# A minibinder at a strand edge of dihydrofolate reductase

The target is dihydrofolate reductase from Tylenchina: MSSKIPMNIIVAVDENFGIGKNNSLPWRLPKEYKHFINLTTTTKNPNKINAVLMGRKCWESIPEKYRPLKNRLNIVMTKTWVTPEFVDENLIFINSLDSLNLILESKPYENLIETIWNIGGKQIYSLGIEHQNLNKIVLTKIDKNFDCDVKFPEINWNEFIEEENGEIVEEKGLCWKAITYIKK

The starting design is a 66-residue minibinder: NRKHLTMDEAVEIILRLQKILKERFPGYEFVLIYYYHKGSAHIKFGSEDPEIAAKARAILEELINQ

Predicted complex (target, then binder):
């Protein structure tokens, strides 16, 4: 009866839960980026793909060469209705999350999307944290302070179970690990 | 016979639509979706008030068919 598409959050934070500085990432971690690609692209059902949900600033921070993110439906939330610089069948624009399930359960997206991966930024993370379909948060903790000017939203961690701790990965003189938090 | 919208036509229609909706339904927040499928741009509404949604849809169709 009610088929709900789960929403997961994926985020990389520094020691102080910073997520960005000057509208960009203050780190460049190729292995962490591969981890991001693998999680957001992988589906259990080979006939489905995932969606990635992002804000306008996050969309604009992706280099043009890599937009839209391949093999995933890109959903960009924007309050301003301007034409995108290009068109793609894996790109939609919305101005509110309220209709997200409605759109993804109707043509042309019916039975296409397995999971919505919320990739930020801060405003979109905040909406995802309060979303009724929130399933889990996959958080990469980077073991350094980058003096970020934007932080991941405050969260009541008592509403989550820490289920999985990834191995420590070392790259570019930094250490990071991924932690999975499941919503109770 | 549905009209195929180019990107420029869709932008023009969305901007005109937003202006009209703001004037006729002040304080009402419309949920709008824009996507591209099979060579055409598409605009959809997600509104909880069916009477307002119907009026907004009629305005959109009029703009598309100009």
């Amino acid at each position: 009866m009610s088929s709900k598409i789960p929403m997961n959050i994926i985020v990389a934070v520094d020691e102080n839960f910073g997520i960005g500085k000057n509208n960009s990432l203050p780190w460049r971690l190729p292995k962490e980026y591969k981890h991001f690609i693998n999680l957001t692209t992988t589906t259990k059902n080979p006939n489905k793909i995932n969606a990635v949900l992002m804000g306008r600033k996050c969309w604009e921070s992706i280099p043009e060469k890599y937009r839209p993110l391949k093999n995933r439906l890109n959903i960009v939330m924007t309050k301003t209705w301007v034409t995108p610089e290009f068109v793609d069948e894996n790109l939609i624009f919305i101005n509110s999350l309220d209709s997200l399930n409605l759109i993804l359960e109707s043509k042309p997206y019916e039975n296409l999307i397995e999971t919505i991966w919320n990739i930020g930024g801060k405003q979109i993370y905040s909406l995802g944290i309060e979303h009724q379909n929130l399933n889990k948060i996959v958080l990469t903790k980077i073991d350094k302070n980058f003096d970020c000017d934007v932080k991941f939203p405050e969260i009541n961690w008592n509403e989550f179970i820490e289920e999985e701790n990834g191995e420590i990965v070392e790259e570019k003189g930094l250490c990071w690990k991924a932690i999975t938090y499941i919503k109770k | 016979n549905r009209k195929h919208l180019t990107m420029d036509e869709a932008v023009e229609i969305i901007l005109r639509l937003q202006k009209i909706l703001k004037e006729r339904f002040p304080g009402y927040e419309f949920v709008l979706i824009y996507y591209y499928h099979k060579g055409s741009a598409h605009i959809k509404f997600g509104s909880e008030d069916p009477e307002i949604a119907a009026k907004a849809r009629a305005i959109l169709e009029e703009l598309i068919n100009q």

The site centres on a target strand, L91 to I94, which pairs with the binder's first strand. On one side, a target loop carrying W81, T83, P84 and V87 meets the binder's first helix. On the other lie a target helix bearing S99, L102 and I103, and a loop with P108 and Y109. Residues numbered above 66 always belong to the target, and all others named here belong to the binder.

All structures and outcomes are computed predictions, untested by experiment. Each step mutates the working design, the best so far, and is compared with it.

## Step 1: Y36R + K44Q

Y36, on the binder's first strand, rests against target V87. K44, on the second strand, hydrogen-bonds to the backbone of target K107. Together the mutations are predicted to diminish binding sharply, and both are dropped. No reliable bound structure emerges, so one can only infer that losing the aromatic contact, the lysine's bond or both is costly.

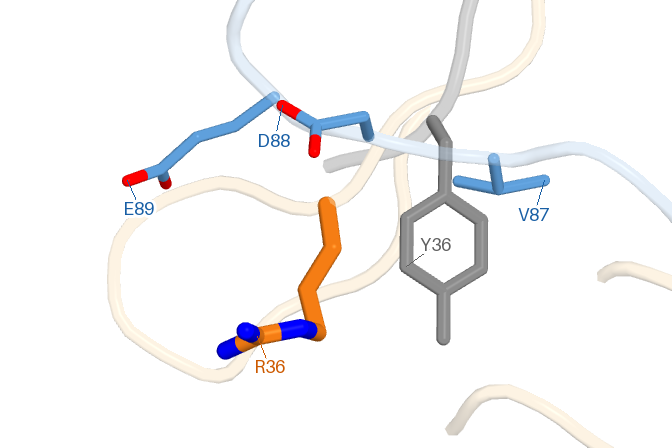
Y36R beside target V87, D88 and E89, with the old side chain gray, the new one orange and target residues blue. Here and below, any dashes link polar atoms that lie close in one sampled model; the discussion ignores those that don't recur across predictions.

## Step 2: M7V + Y36I

M7 reaches from the binder's helix to target P84 and V87, and Y36 also touches V87. The pair is predicted to diminish binding, so the starting design stays. The complex cannot be modelled with confidence. Both replacements are hydrophobic, which suggests that this patch also demands reach or a particular shape.

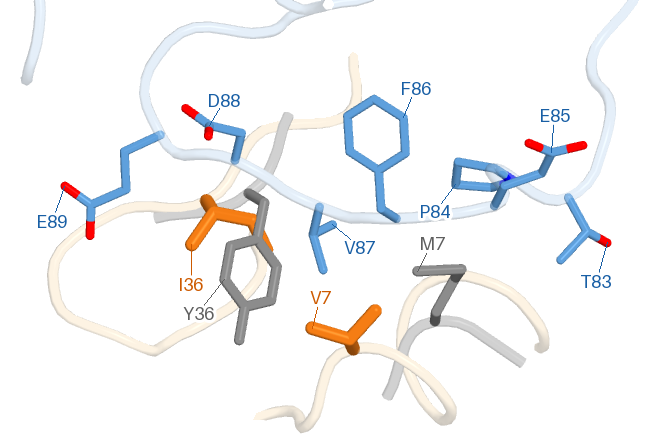
M7V and Y36I along the target loop from T83 to E89.

## Step 3: Q18E

Helix residue Q18 lies against target W81. Glutamate is predicted to boost binding and enters the working design. E18 keeps the contact and adds a hydrogen bond to W81, while binder Y34 gains one to the backbone of V82. A carboxylate is a good acceptor for an indole NH, which may help in this setting without being essential in every design.

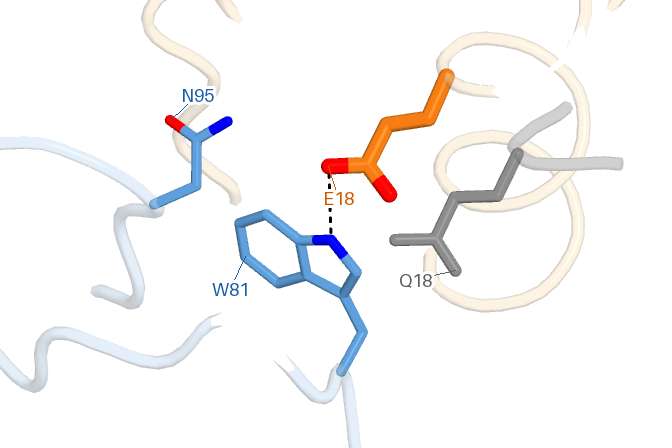
Q18E with target W81 and N95.

## Step 4: D8K + V11A

On the helix, D8 hydrogen-bonds to target T83, and V11 fits against W81, V82 and T83. This change is predicted to diminish binding greatly and is discarded. K8 only grazes T83, A11 retains T83 alone, and binder V31 loses S96. Thinner hydrophobic cover of the loop is a plausible cause, though the charge reversal may contribute.

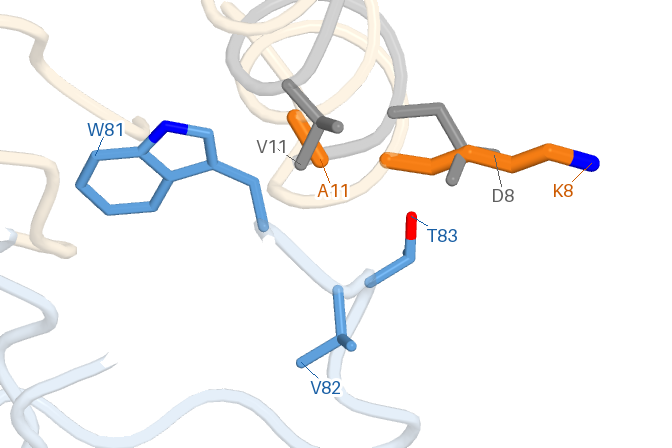
D8K and V11A facing target W81, V82 and T83.

## Step 5: M7H + L32V

M7 covers target P84 and V87, while strand residue L32 touches W81 and bonds through its backbone to N95. Predicted binding diminishes steeply, and neither mutation is kept. V32 preserves the backbone bonds. H7 still meets V87 but exchanges packing against P84 for a hydrogen bond to its backbone, and Y34 loses its bond to V82. A polar ring may suit this nonpolar patch poorly, although valine's share is unknown.

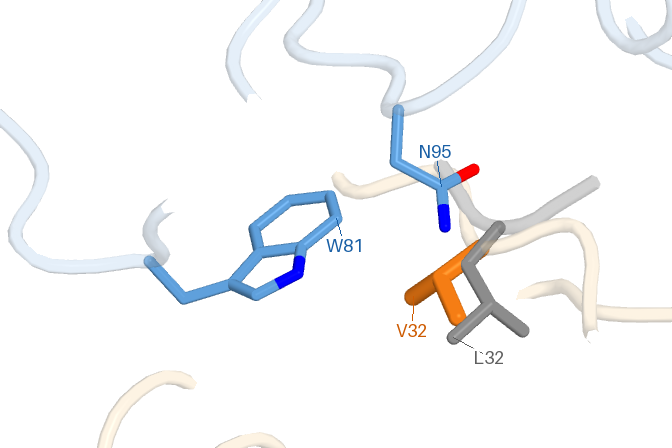
L32V with target W81 and N95.

## Step 6: Y34W

Strand residue Y34 contacts target W81, P84 and F93, hydrogen-bonds to the V82 backbone, and pairs its own backbone with that of F93. Tryptophan is predicted to diminish binding and is set aside. W34 keeps the same packing partners but lacks the V82 bond, and E18 stops packing against W81. Despite a new bond from binder H37 to E89, the larger ring probably crowds the site.

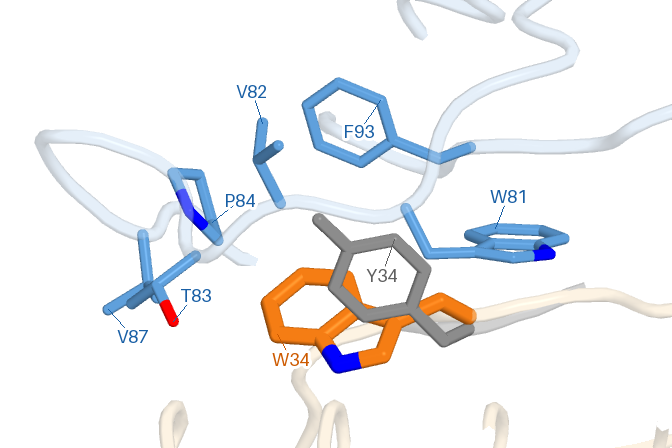
Y34W among target W81, V82, P84 and F93.

## Step 7: D8E + Y35F

D8 bonds to target T83, and Y35, on the strand's opposite face from Y34, lies against I92, P108 and Y109. These mutations are predicted to diminish binding, leaving the working design as it is. F35 keeps its neighbours, while E8 touches T83 without bonding. The bond from Y34 to V82 also goes, though M7 gains F86 and H37 bonds to E89. These mixed changes point to no single cause.

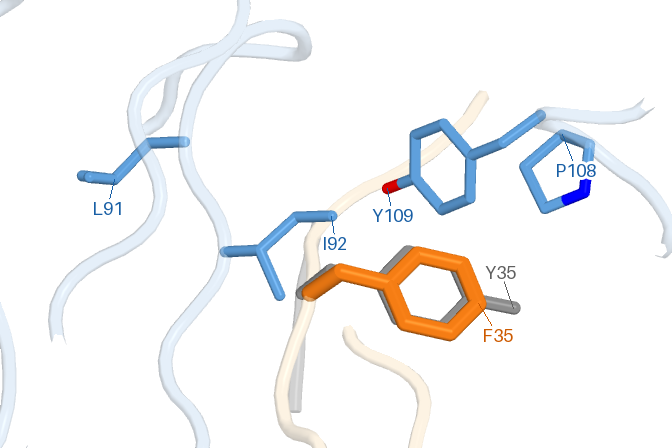
Y35F near target I92, P108 and Y109.

## Step 8: I14W + L15I

Helix residue I14 leans on target W81, which L15 only brushes. The combination is predicted to diminish binding severely and is not retained. The binder's placement becomes uncertain, leaving no contacts to interpret. A second indole may be too bulky beside W81, or the β-branched isoleucine may sit poorly in the helix.

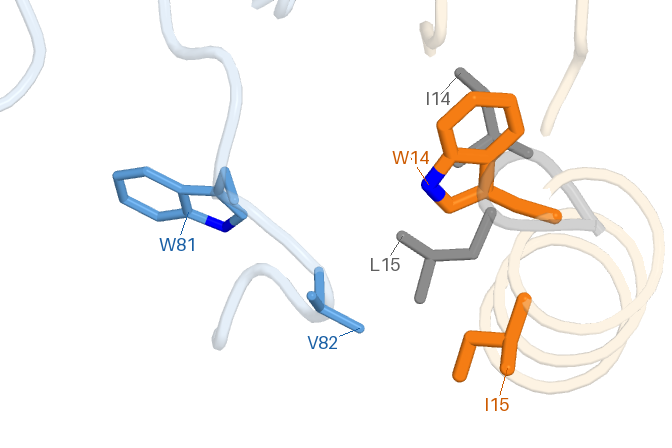
I14W and L15I beside target W81 and V82.

## Step 9: Y34L

The ring of Y34 sits among target W81, P84 and F93, with its hydroxyl bonded to the V82 backbone. Leucine is predicted to boost binding greatly and is carried forward. L34 packs only against W81 and preserves the backbone pairing with F93, while Y35 now reaches I103. The smaller side chain may let the whole strand settle better, even though it has fewer partners of its own.

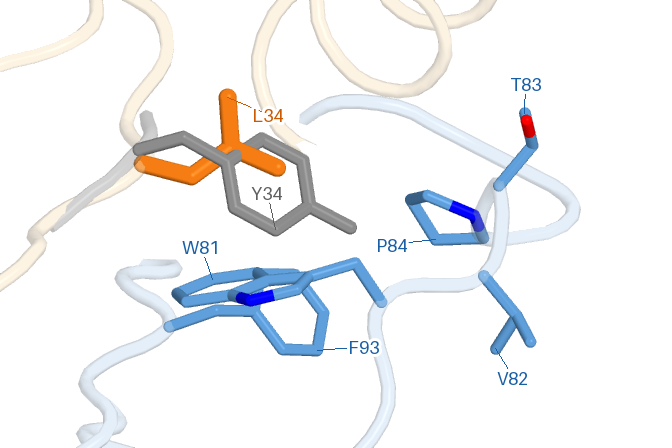
Y34L among target W81, V82, P84 and F93.

## Step 10: E18S + L34M

Both E18 and L34 rest on target W81, and E18 also hydrogen-bonds to it. Predicted binding is essentially unchanged, so the working design stands. S18 scarcely reaches W81, whereas M34 touches both W81 and F93. Binder I33 loses S99 and L102, and Y35 loses I103. Methionine seems acceptable and the glutamate bond dispensable here, unless opposing effects cancel.

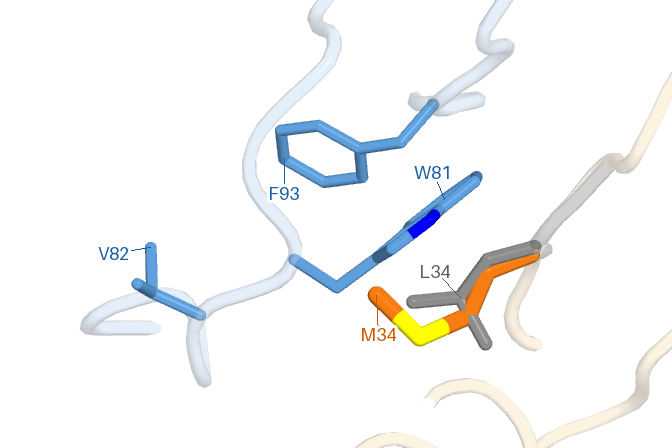
L34M with target W81, V82 and F93.

## Step 11: V31P + I33V

V31, in the loop before the binder's first strand, touches target D98 and S99. Strand residue I33 meets I94, S99, L102 and I103. The pair is predicted to boost binding, and both join the working design. The new residues keep the same partners, so contacts do not explain the gain. Proline might stiffen the entry to the strand, or valine might fit more comfortably against the target helix.

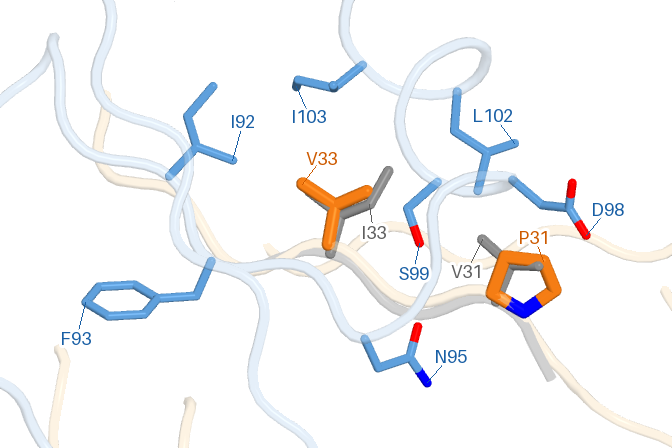
V31P and I33V against target D98, S99, L102 and I103.

## Step 12: L15R + F45V

L15 now packs against target W81, and F45, on the second strand, lies at the fringe of L102. Predicted binding gets a boost, and both mutations are adopted. R15 keeps the packing and adds a hydrogen bond to the W81 backbone. V45 remains marginal, and binder E48 comes close to the similarly charged D98. Arginine's long stem and polar tip may suit the loop, but the benefit could equally come from position 45.

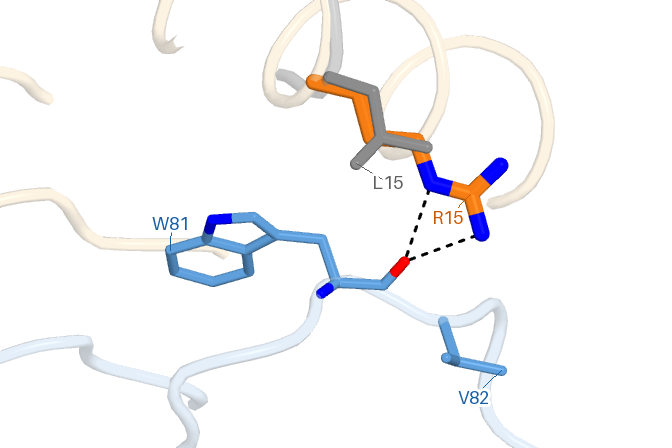
L15R beside target W81 and V82.

## Step 13: R15V + P31A

R15 packs against and bonds to target W81, while P31 adjoins D98 and S99. Binding is predicted to hold steady, and the pair is not taken up. V15 has almost no contact with W81, and A31 keeps the partners of proline. Apparently neither the arginine's bond nor the proline ring is essential, a caution against crediting them for the earlier gains.

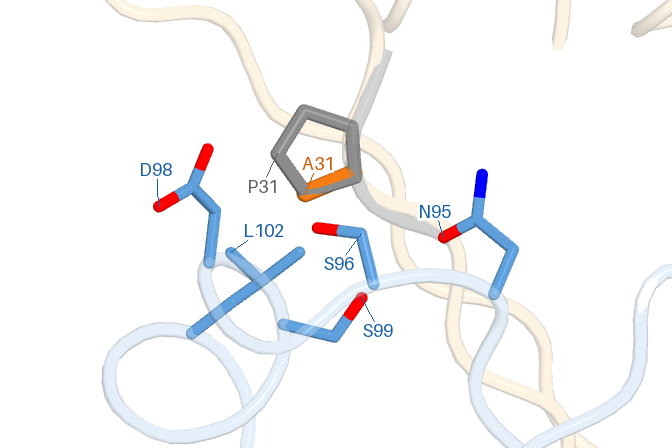
P31A near target S96, D98 and S99.

## Step 14: D8M + E18K

The acidic helix residues D8 and E18 touch and hydrogen-bond to target T83 and W81, respectively. Replacing them makes little difference to predicted binding, and the working design keeps both acids. M8 hardly meets T83, K18 retains only packing against W81, and M7, V11 and R15 each shed some loop contact. A new bond from K44 to the L102 backbone may compensate, or the lost bonds may be worth little in this design.

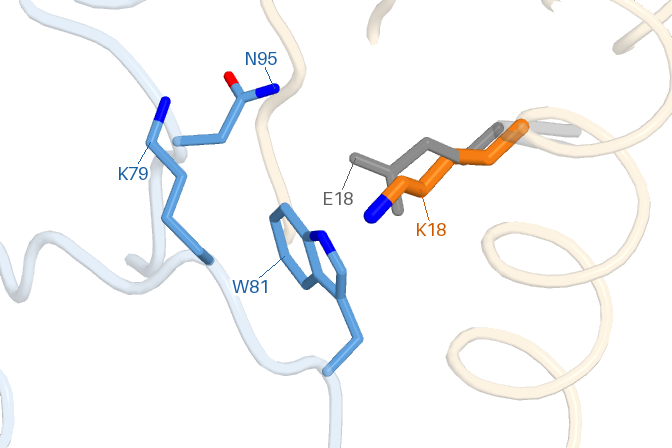
E18K with target K79, W81 and N95.

## Step 15: L32A

L32 touches target W81 and N95, and its backbone bonds to N95 and S99. With alanine, predicted binding stays about level, so leucine remains. A32 loses the packing against N95 but keeps W81 and the backbone bonds. This position probably contributes mainly through its main chain.

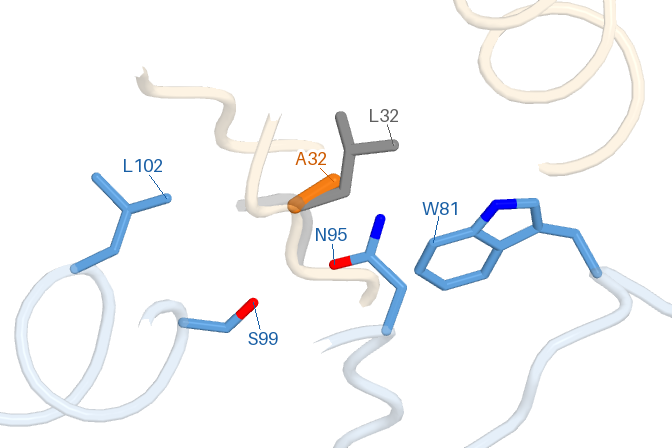
L32A with target W81, N95 and S99.

## Step 16: M7F + V33F

M7 spans target T83, P84 and V87, and V33 nestles among I94, S99, L102 and I103. The two phenylalanines are predicted to diminish binding and are rejected. F7 adds F93, while F33 trades I94 and S99 for I92 and Y109. H37 gains a bond to E89, but V11 loses T83, Y35 loses I103, and K44 loses its bond to S106. Either ring may be pushing its neighbours away from the target.

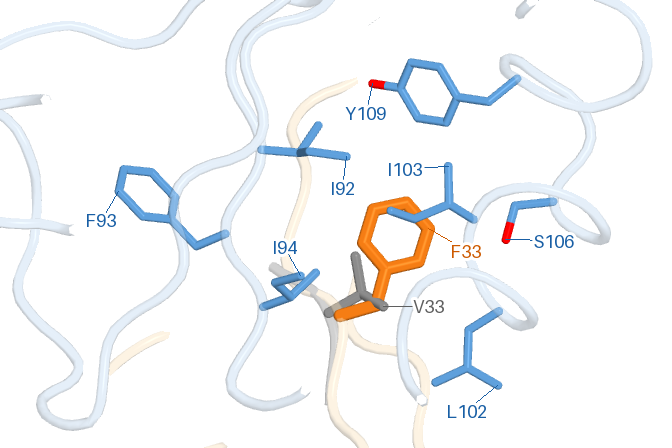
V33F among target I92, I94, L102, I103 and Y109.

## Step 17: V33I + L34Y

This step restores two starting residues on the strand, where V33 faces target I94 and the target helix and L34 faces W81. The reversion is predicted to diminish binding and is not kept. I33 has the same partners as valine. Y34 regains P84 and F93, but M7 loses T83 and Y35 loses I103. This fits the inference that an aromatic ring at 34 hinders seating, though isoleucine may share the cost.

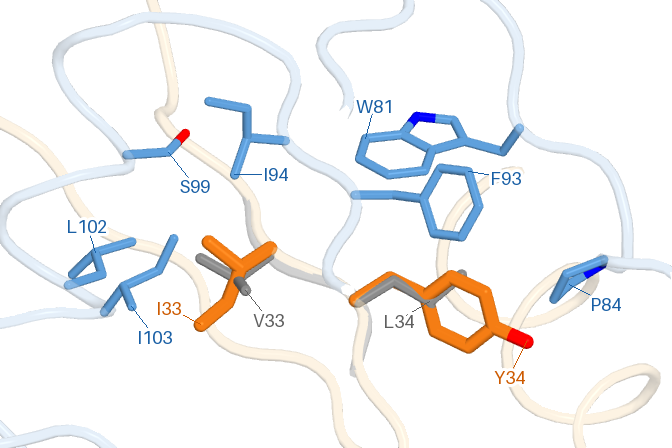
V33I and L34Y with target W81, P84, F93, I94 and I103.

## Step 18: K38H

K38, in the loop after the first strand, hydrogen-bonds through its backbone to target E89. Histidine leaves predicted binding much the same, and lysine stays. H38 makes the same bond, which probably explains why the side chain matters little.

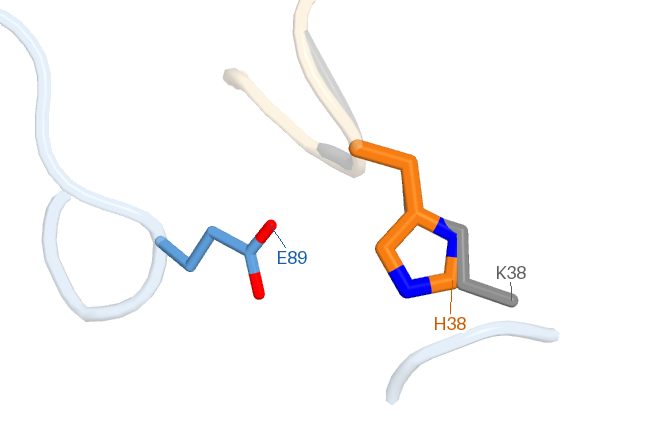
K38H beside target E89.

## The resulting design

The best design overall is: NRKHLTMDEAVEIIRRLEKILKERFPGYEFPLVLYYHKGSAHIKVGSEDPEIAAKARAILEELINQ

It carries L15R + Q18E + V31P + I33V + Y34L + F45V. Together these mutations are predicted to boost binding greatly over the start, and the interface is modelled with confidence.

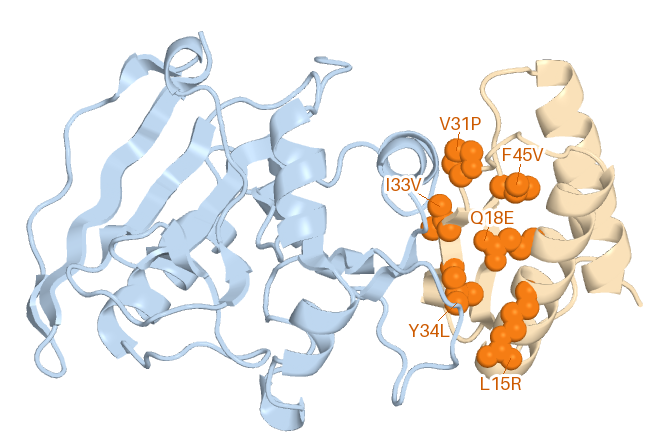
The whole final complex, with the target pale blue, the binder pale orange and side chains that differ from the start as orange spheres.

## What this target wants from a binder

The predictions favor a binder whose backbone, from position 30 to 38, hydrogen-bonds to target N95, S99, F93 and E89, with modest hydrophobic side chains at the centre. The clearest preference is at 34, facing W81, where leucine outranks tyrosine, tyrosine outranks tryptophan, and methionine appears tolerated. Valine is favored at 33, against I94, L102 and I103, although that evidence comes from paired mutations.

Around this core, the favored designs keep M7, V11, I14 and Y36 against the target loop from W81 to V87, Y35 against I92, P108 and Y109, and K44 near K107. Every paired change involving these positions diminishes predicted binding. R15 and E18 offer hydrogen bonds to W81, yet both appear replaceable, as do the side chains at 31, 32 and 38.

The predictions argue against adding aromatic bulk at 14, 33 or 34, and against shortening the hydrophobic residues at 7, 11 and 36 or making them more polar. A side chain that lets its neighbours sit well appears to be worth more here than one that touches the most target residues.